A methionine on a surface loop marked one end of the site on the target, a dinitrogenase iron-molybdenum cofactor biosynthesis domain-containing protein from Sulfurospirillum. Beside that loop lay a helix bearing both charged and nonpolar side chains. A 63-residue minibinder met these features with its second and third helices.

Target sequence: MIAVPVKTEKGDVIAPLFGKANYFSLIDAQGHIATRECSVQGGMNVVPWLQNLGVKTVLLNHVGEKPFHALLGAGIDIYYVGKERIMLKEALDQLHKGTLEKVTVMNYMKLLGDDGDHHDSGGCGCGH

Starting binder sequence: SSFWDRLLDEVIEAMRTGDEEEIERIIRRILRENPGASTEEAIAFLRRVHRAYEEYKRERASQ

Predicted starting complex, target first:
């Protein structure tokens, strides 16, 4: 199952902050999309919530360092959708084409942060 | 600590293979197998891995 933070219950535009998103779109193996309201706050609480839903992959724009480590430890793959505004269905198409970058410990500072320790303090969801 | 130092050494050795998928598998295994580690310990470890990878790249670029 793929999860994507989205701005609204319509599930059309990807939310910029993983831990601040009010909604997640869930995509099953058949490509069925269901958008759910996130019942928890903060990236460290979002990760176990997604894990309990059977999520194995997340597409995201930004995530704080704490929830990043939690995603890795939970066995959830992370793909970067870029810094620009993007629609959910475009991001899914890029994932299936193999054009999204997978986020790893080797590249996460390049992809997610302009200054690795500052973006977490700037209101990422890791800091409740 | 010598515990985290040995785990870091395992990851650094994997870097010499050039196989990023293997490096990632080892890191994820370390995190999964050490659930008693605090969030701060795990983050410190990941930052050390990142720095070691950047140093590895610099050494290769200078050869």

All structures and effects came from comparing predicted interfaces, and none was measured. Each trial was judged against the parent sequence, the best design up to that point.

Trial 1 made E40→D in binder helix 3, shortening a glutamate that formed a salt bridge with target K66. The variant was predicted to bind about as well, and the parent sequence was kept. Aspartate scarcely reached K66, which suggested that the bridge contributed little.

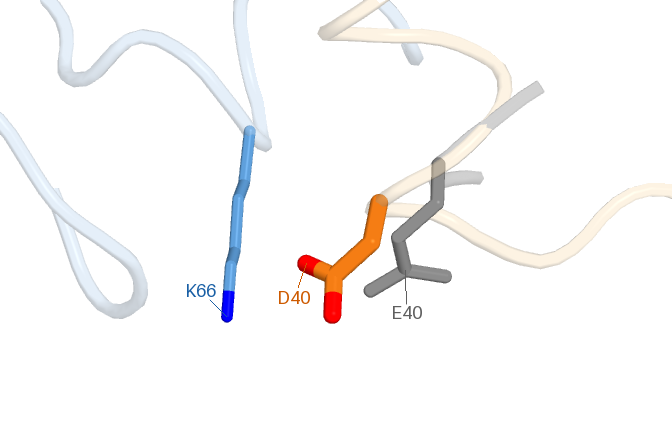
E40→D beside target K66, with the old side chain gray, the new one orange and the target residue blue. Throughout, dashed lines are the polar contacts of just the one model drawn; the text follows the consensus of the predictions, so the two can differ.

Trial 2 made I23→V in helix 2, where isoleucine rested on the target's loop methionine, M106. The modelled binder then held on more loosely than the parent sequence. Valine still met M106, and binder E24 gained a hydrogen bond to the target V105 backbone, but binder H50 left target Y108. Losing a methyl group may have shifted the fit along the loop.

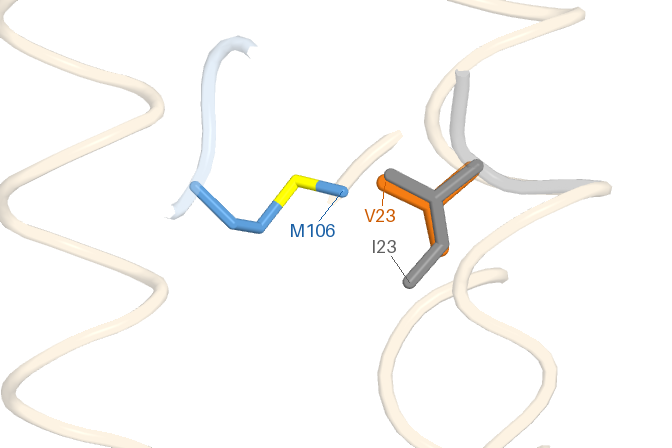
I23→V beside target M106.

Trial 3 combined I23→A and E40→D, altering the partners of target M106 and K66. With both present, the predicted hold loosened greatly. No reliable bound arrangement emerged. Because E40→D alone had been tolerated, the alanine was the likelier cause.

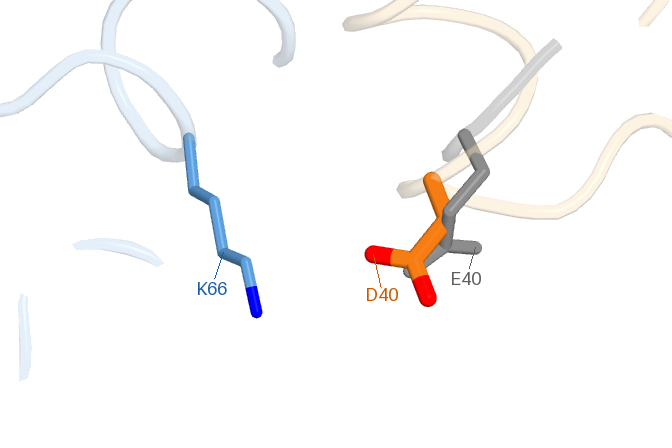
E40→D beside target K66.

Trial 4 made I23→Y, putting an aromatic ring in place of the isoleucine against target M106. The binder was expected to grip far more loosely than the parent sequence. Its placement became uncertain, perhaps because tyrosine was too bulky for the space.

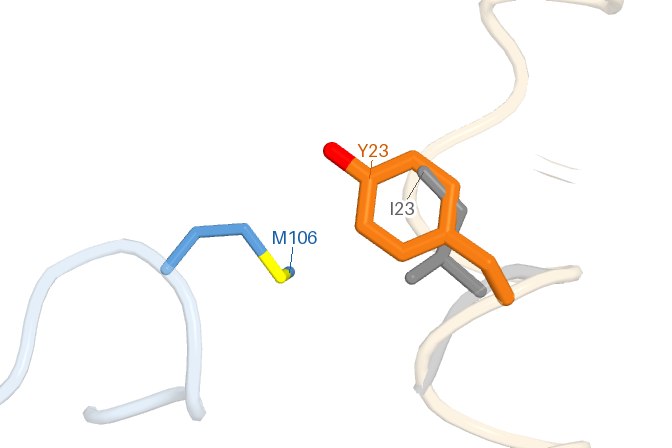
I23→Y beside target M106.

Trial 5 made R28→G in helix 2. The arginine had formed a salt bridge with target D77, lain against L72 and hydrogen-bonded to the backbone of L72 and I76. In silico, affinity declined sharply, and the complex could not be modelled with confidence. Glycine could supply none of these side-chain interactions and may also have destabilized the helix.

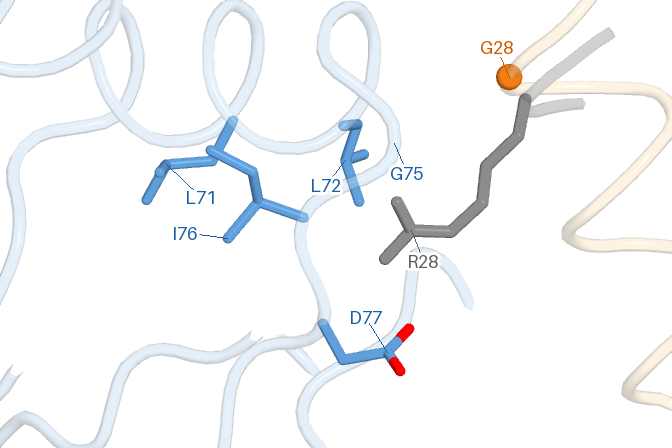
R28→G among target L71, L72, G75, I76 and D77.

Trial 6 made I23→A alone, at the contact with target M106. Relative to the parent sequence, it greatly weakened the predicted association. Alanine only grazed M106. Binder E24 gained a hydrogen bond to the target V105 backbone, while binder H50 lost its own bond there and its contact with target Y108. The progression from isoleucine through valine to alanine suggested that nonpolar volume here helped seat the loop.

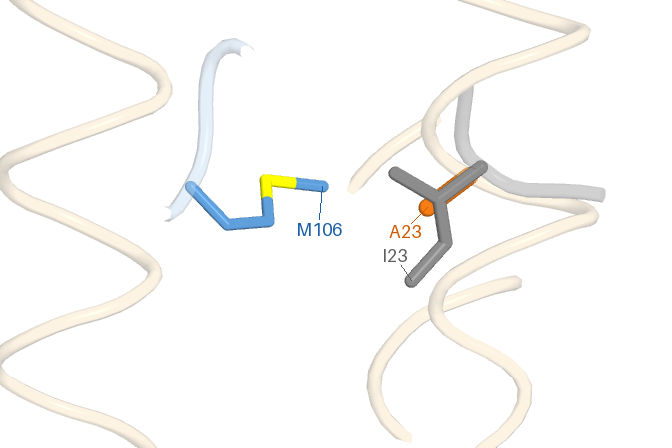
I23→A beside target M106.

Trial 7 made Y53→K in helix 3, replacing another side chain that leaned on target M106. The variant was predicted to bind far worse and had no dependable placement. A flexible, charged lysine probably could not replace the broad aromatic face that suits methionine.

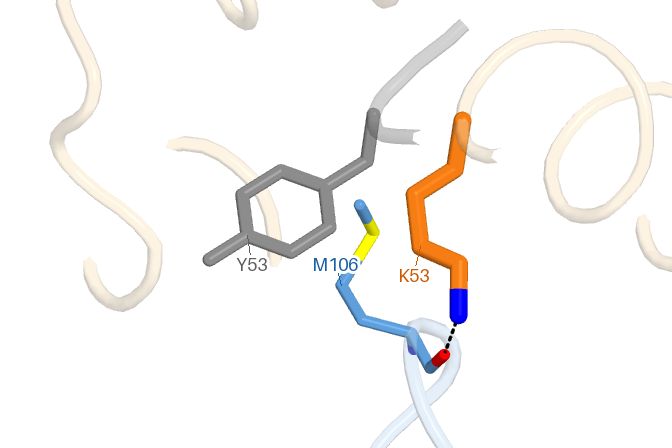
Y53→K beside target M106.

Trial 8 made I43→E in helix 3, where isoleucine lay against target E65 and K66. Afterward, the modelled binder held on far more loosely, and its position was unresolved. Although K66 offered an opposite charge, repulsion from E65 and lost nonpolar contact plausibly mattered more.

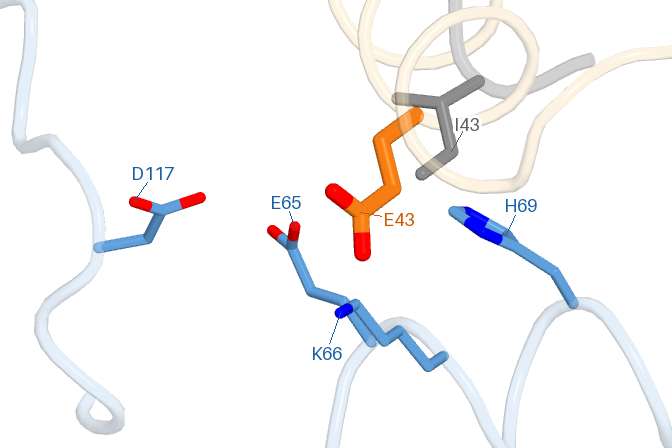
I43→E with target E65, K66 and H69.

Trial 9 paired E20→Y with L31→F in helix 2. The glutamate had brushed target M106, and the leucine had covered target L72 and G73. With both substitutions present, the computed hold slackened greatly. Tyrosine found no lasting partner, while phenylalanine met target H69 and L72. Binder E24 bonded to the target V105 backbone and binder L46 reached target F68, but binder H50 lost its links to target V105 and Y108. The trial could not separate the two substitutions.

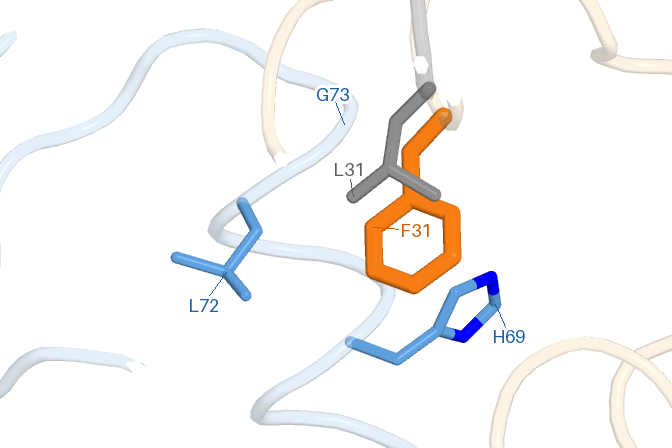
L31→F beside target H69, L72 and G73.

Trial 10 joined E24→S, at a helix 2 contact with target T104, to I43→E, at the contact with target E65 and K66. The expected grip was far looser than that of the parent sequence, and no trustworthy complex emerged. I43→E had been damaging alone, so the effect of serine remained unknown.

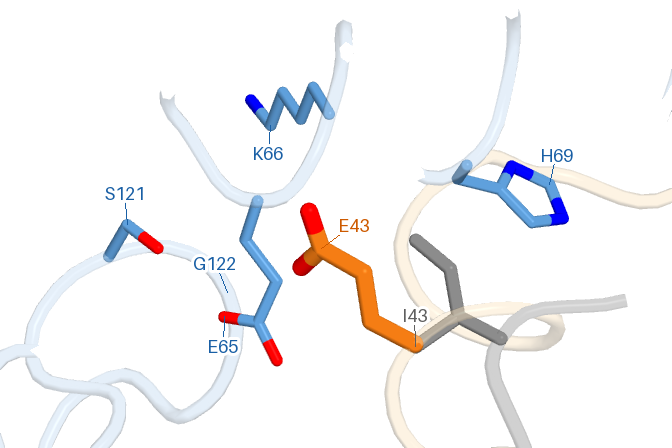
I43→E with target E65, K66 and H69.

Trial 11 made E24→W and T39→F. The glutamate had touched target T104, and the helix 3 threonine had touched target K66 and H69. Computed affinity fell steeply, and the binder could not be placed reliably. Either large ring, or both, may have crowded the interface.

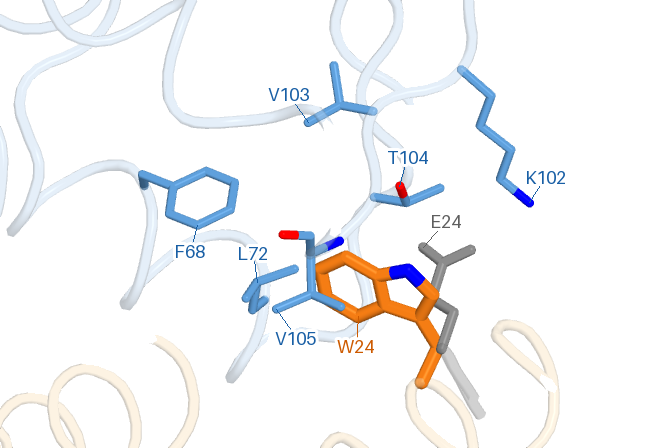
E24→W near target F68, L72, T104 and V105.

Trial 12 made I43→V, trimming the side chain against target E65 and K66. This greatly strengthened the predicted association, and the variant became the parent sequence. Valine kept both contacts and binder L46 reached target F68, although the salt bridge from binder E40 to target K66 was lost. A smaller group that stayed nonpolar, unlike glutamate, probably let the helices settle closer together.

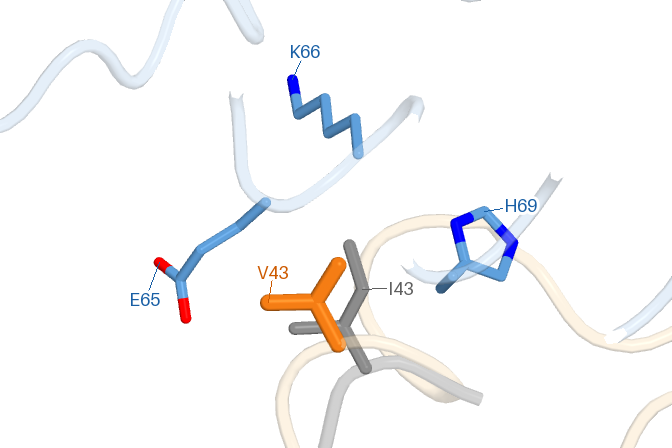
I43→V beside target E65, K66 and H69.

Trial 13 added I23→V and L31→F to this parent sequence, at contacts with target M106 and L72. The variant was predicted to bind worse. Both contacts survived, phenylalanine also met target H69, and binder T39 reached target M44. Binder H50, however, lost its hydrogen bond to target V105 and its contact with target Y108, which may have outweighed the gains.

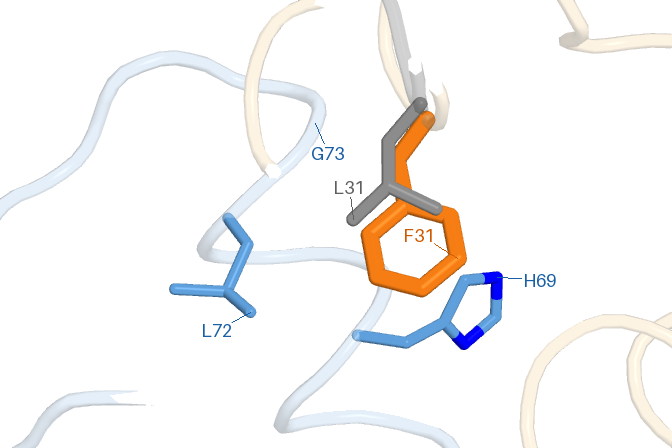
L31→F beside target H69, L72 and G73.

Trial 14 made T39→V and A42→K in helix 3. Both original residues had touched target H69, and the threonine also met target K66. The modelled binder then held on more tightly, and both substitutions joined V43 in the parent sequence. Their partners were unchanged, so the contacts did not explain the gain. Valine or the hydrocarbon stem of lysine may have covered H69 better, but neither was tested alone.

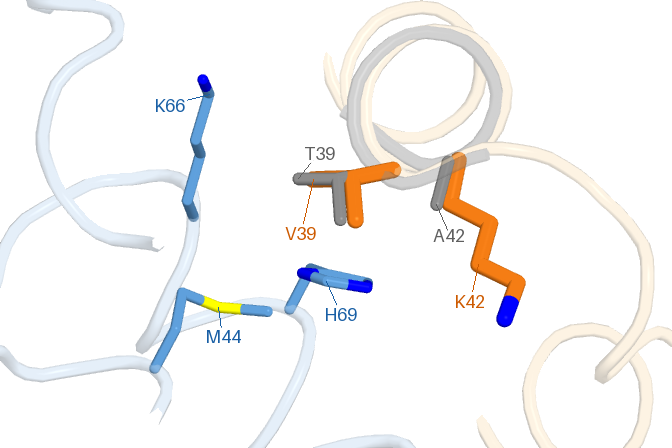
T39→V and A42→K with target M44, K66 and H69.

Trial 15 made I12→V in helix 1, at a position with no persistent target contact. With it present, the predicted hold stayed about the same, and the substitution was not retained. Valine likewise found no partner, consistent with a position outside the interface.

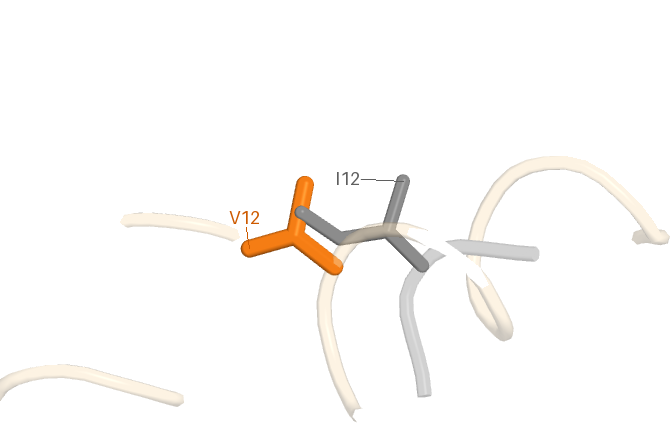
I12→V, with no target residue near enough to be drawn.

Trial 16 made V39→Y, enlarging the residue against target K66 and H69. The binder was expected to grip far more loosely than the parent sequence. Tyrosine made no stable contact. Binder V43 and L46 left target K66 and F68, respectively, and binder R28 lost its hydrogen bond to target L72. The ring apparently did not fit and displaced the binder.

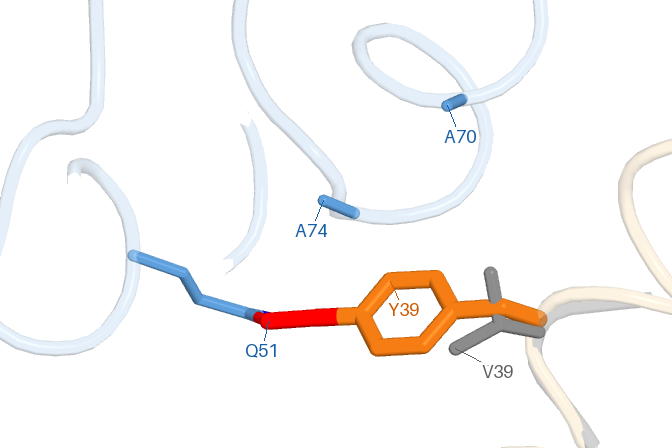
V39→Y near target Q51, A70 and A74, with the old binder laid onto the new pose.

Trial 17 made I23→V and L31→F in the current parent sequence, where isoleucine met target M106 and leucine met target L72 and G73. In silico, affinity declined markedly. Valine stayed on M106, and phenylalanine lay on target H69 and L72. Binder E24 gained packing and a backbone hydrogen bond with target V105, and binder L46 reached L72. However, binder V49 and H50 lost their links to V105, and binder V43 left H69. The rearrangement seemed to cost more than it returned.

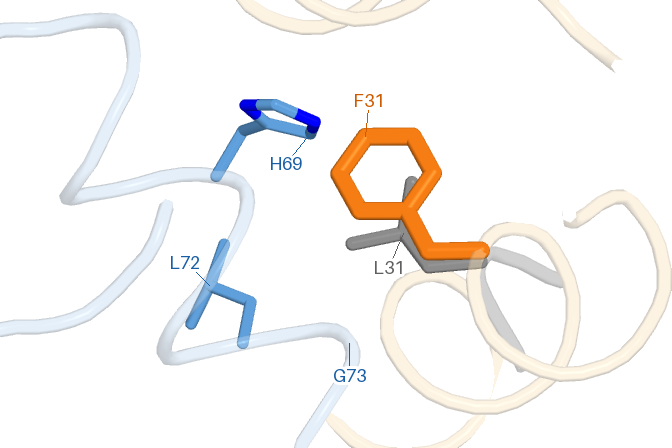
L31→F beside target H69, L72 and G73.

Trial 18 made L31→F alone, replacing the leucine over target L72 and G73. It greatly weakened the predicted association. Phenylalanine touched only target H69, binder V49 lost target V105, and binder H50 lost its links to target V105 and Y108. The ring was thus unfavorable by itself here, probably because it tilted the binder away from the loop.

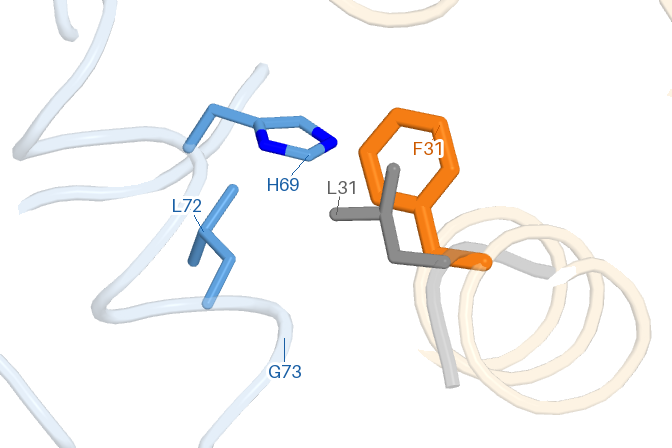
L31→F beside target H69, L72 and G73.

The best design was that of trial 14, which carried T39→V, A42→K and I43→V and was predicted to bind far better than the starting binder.

Final binder sequence: SSFWDRLLDEVIEAMRTGDEEEIERIIRRILRENPGASVEEKVAFLRRVHRAYEEYKRERASQ

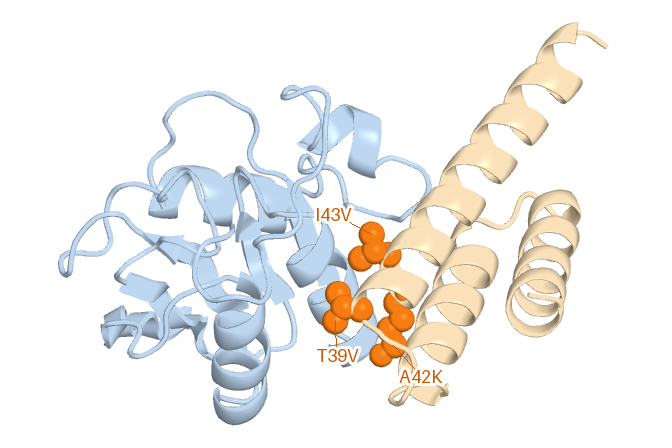
The final complex, with the target pale blue, the binder pale orange and the side chains that differ from the start as orange spheres.

Against the target helix, the predictions favored compact nonpolar side chains: valine at binder position 43 above all, leucine at 31, and valine at 39 in company with lysine at 42. They favored arginine at 28, which engaged target D77 and the neighboring backbone. Against target M106, they preferred isoleucine at binder position 23 and tyrosine at 53. Binder H50 was never varied, but its contacts with target V105 and Y108 were often lost in designs predicted to bind more weakly. The salt bridge from position 40 appeared dispensable. The predictions argued against aromatic rings at 23, 31 and 39, smaller side chains at 23, glycine at 28, glutamate at 43 and lysine at 53.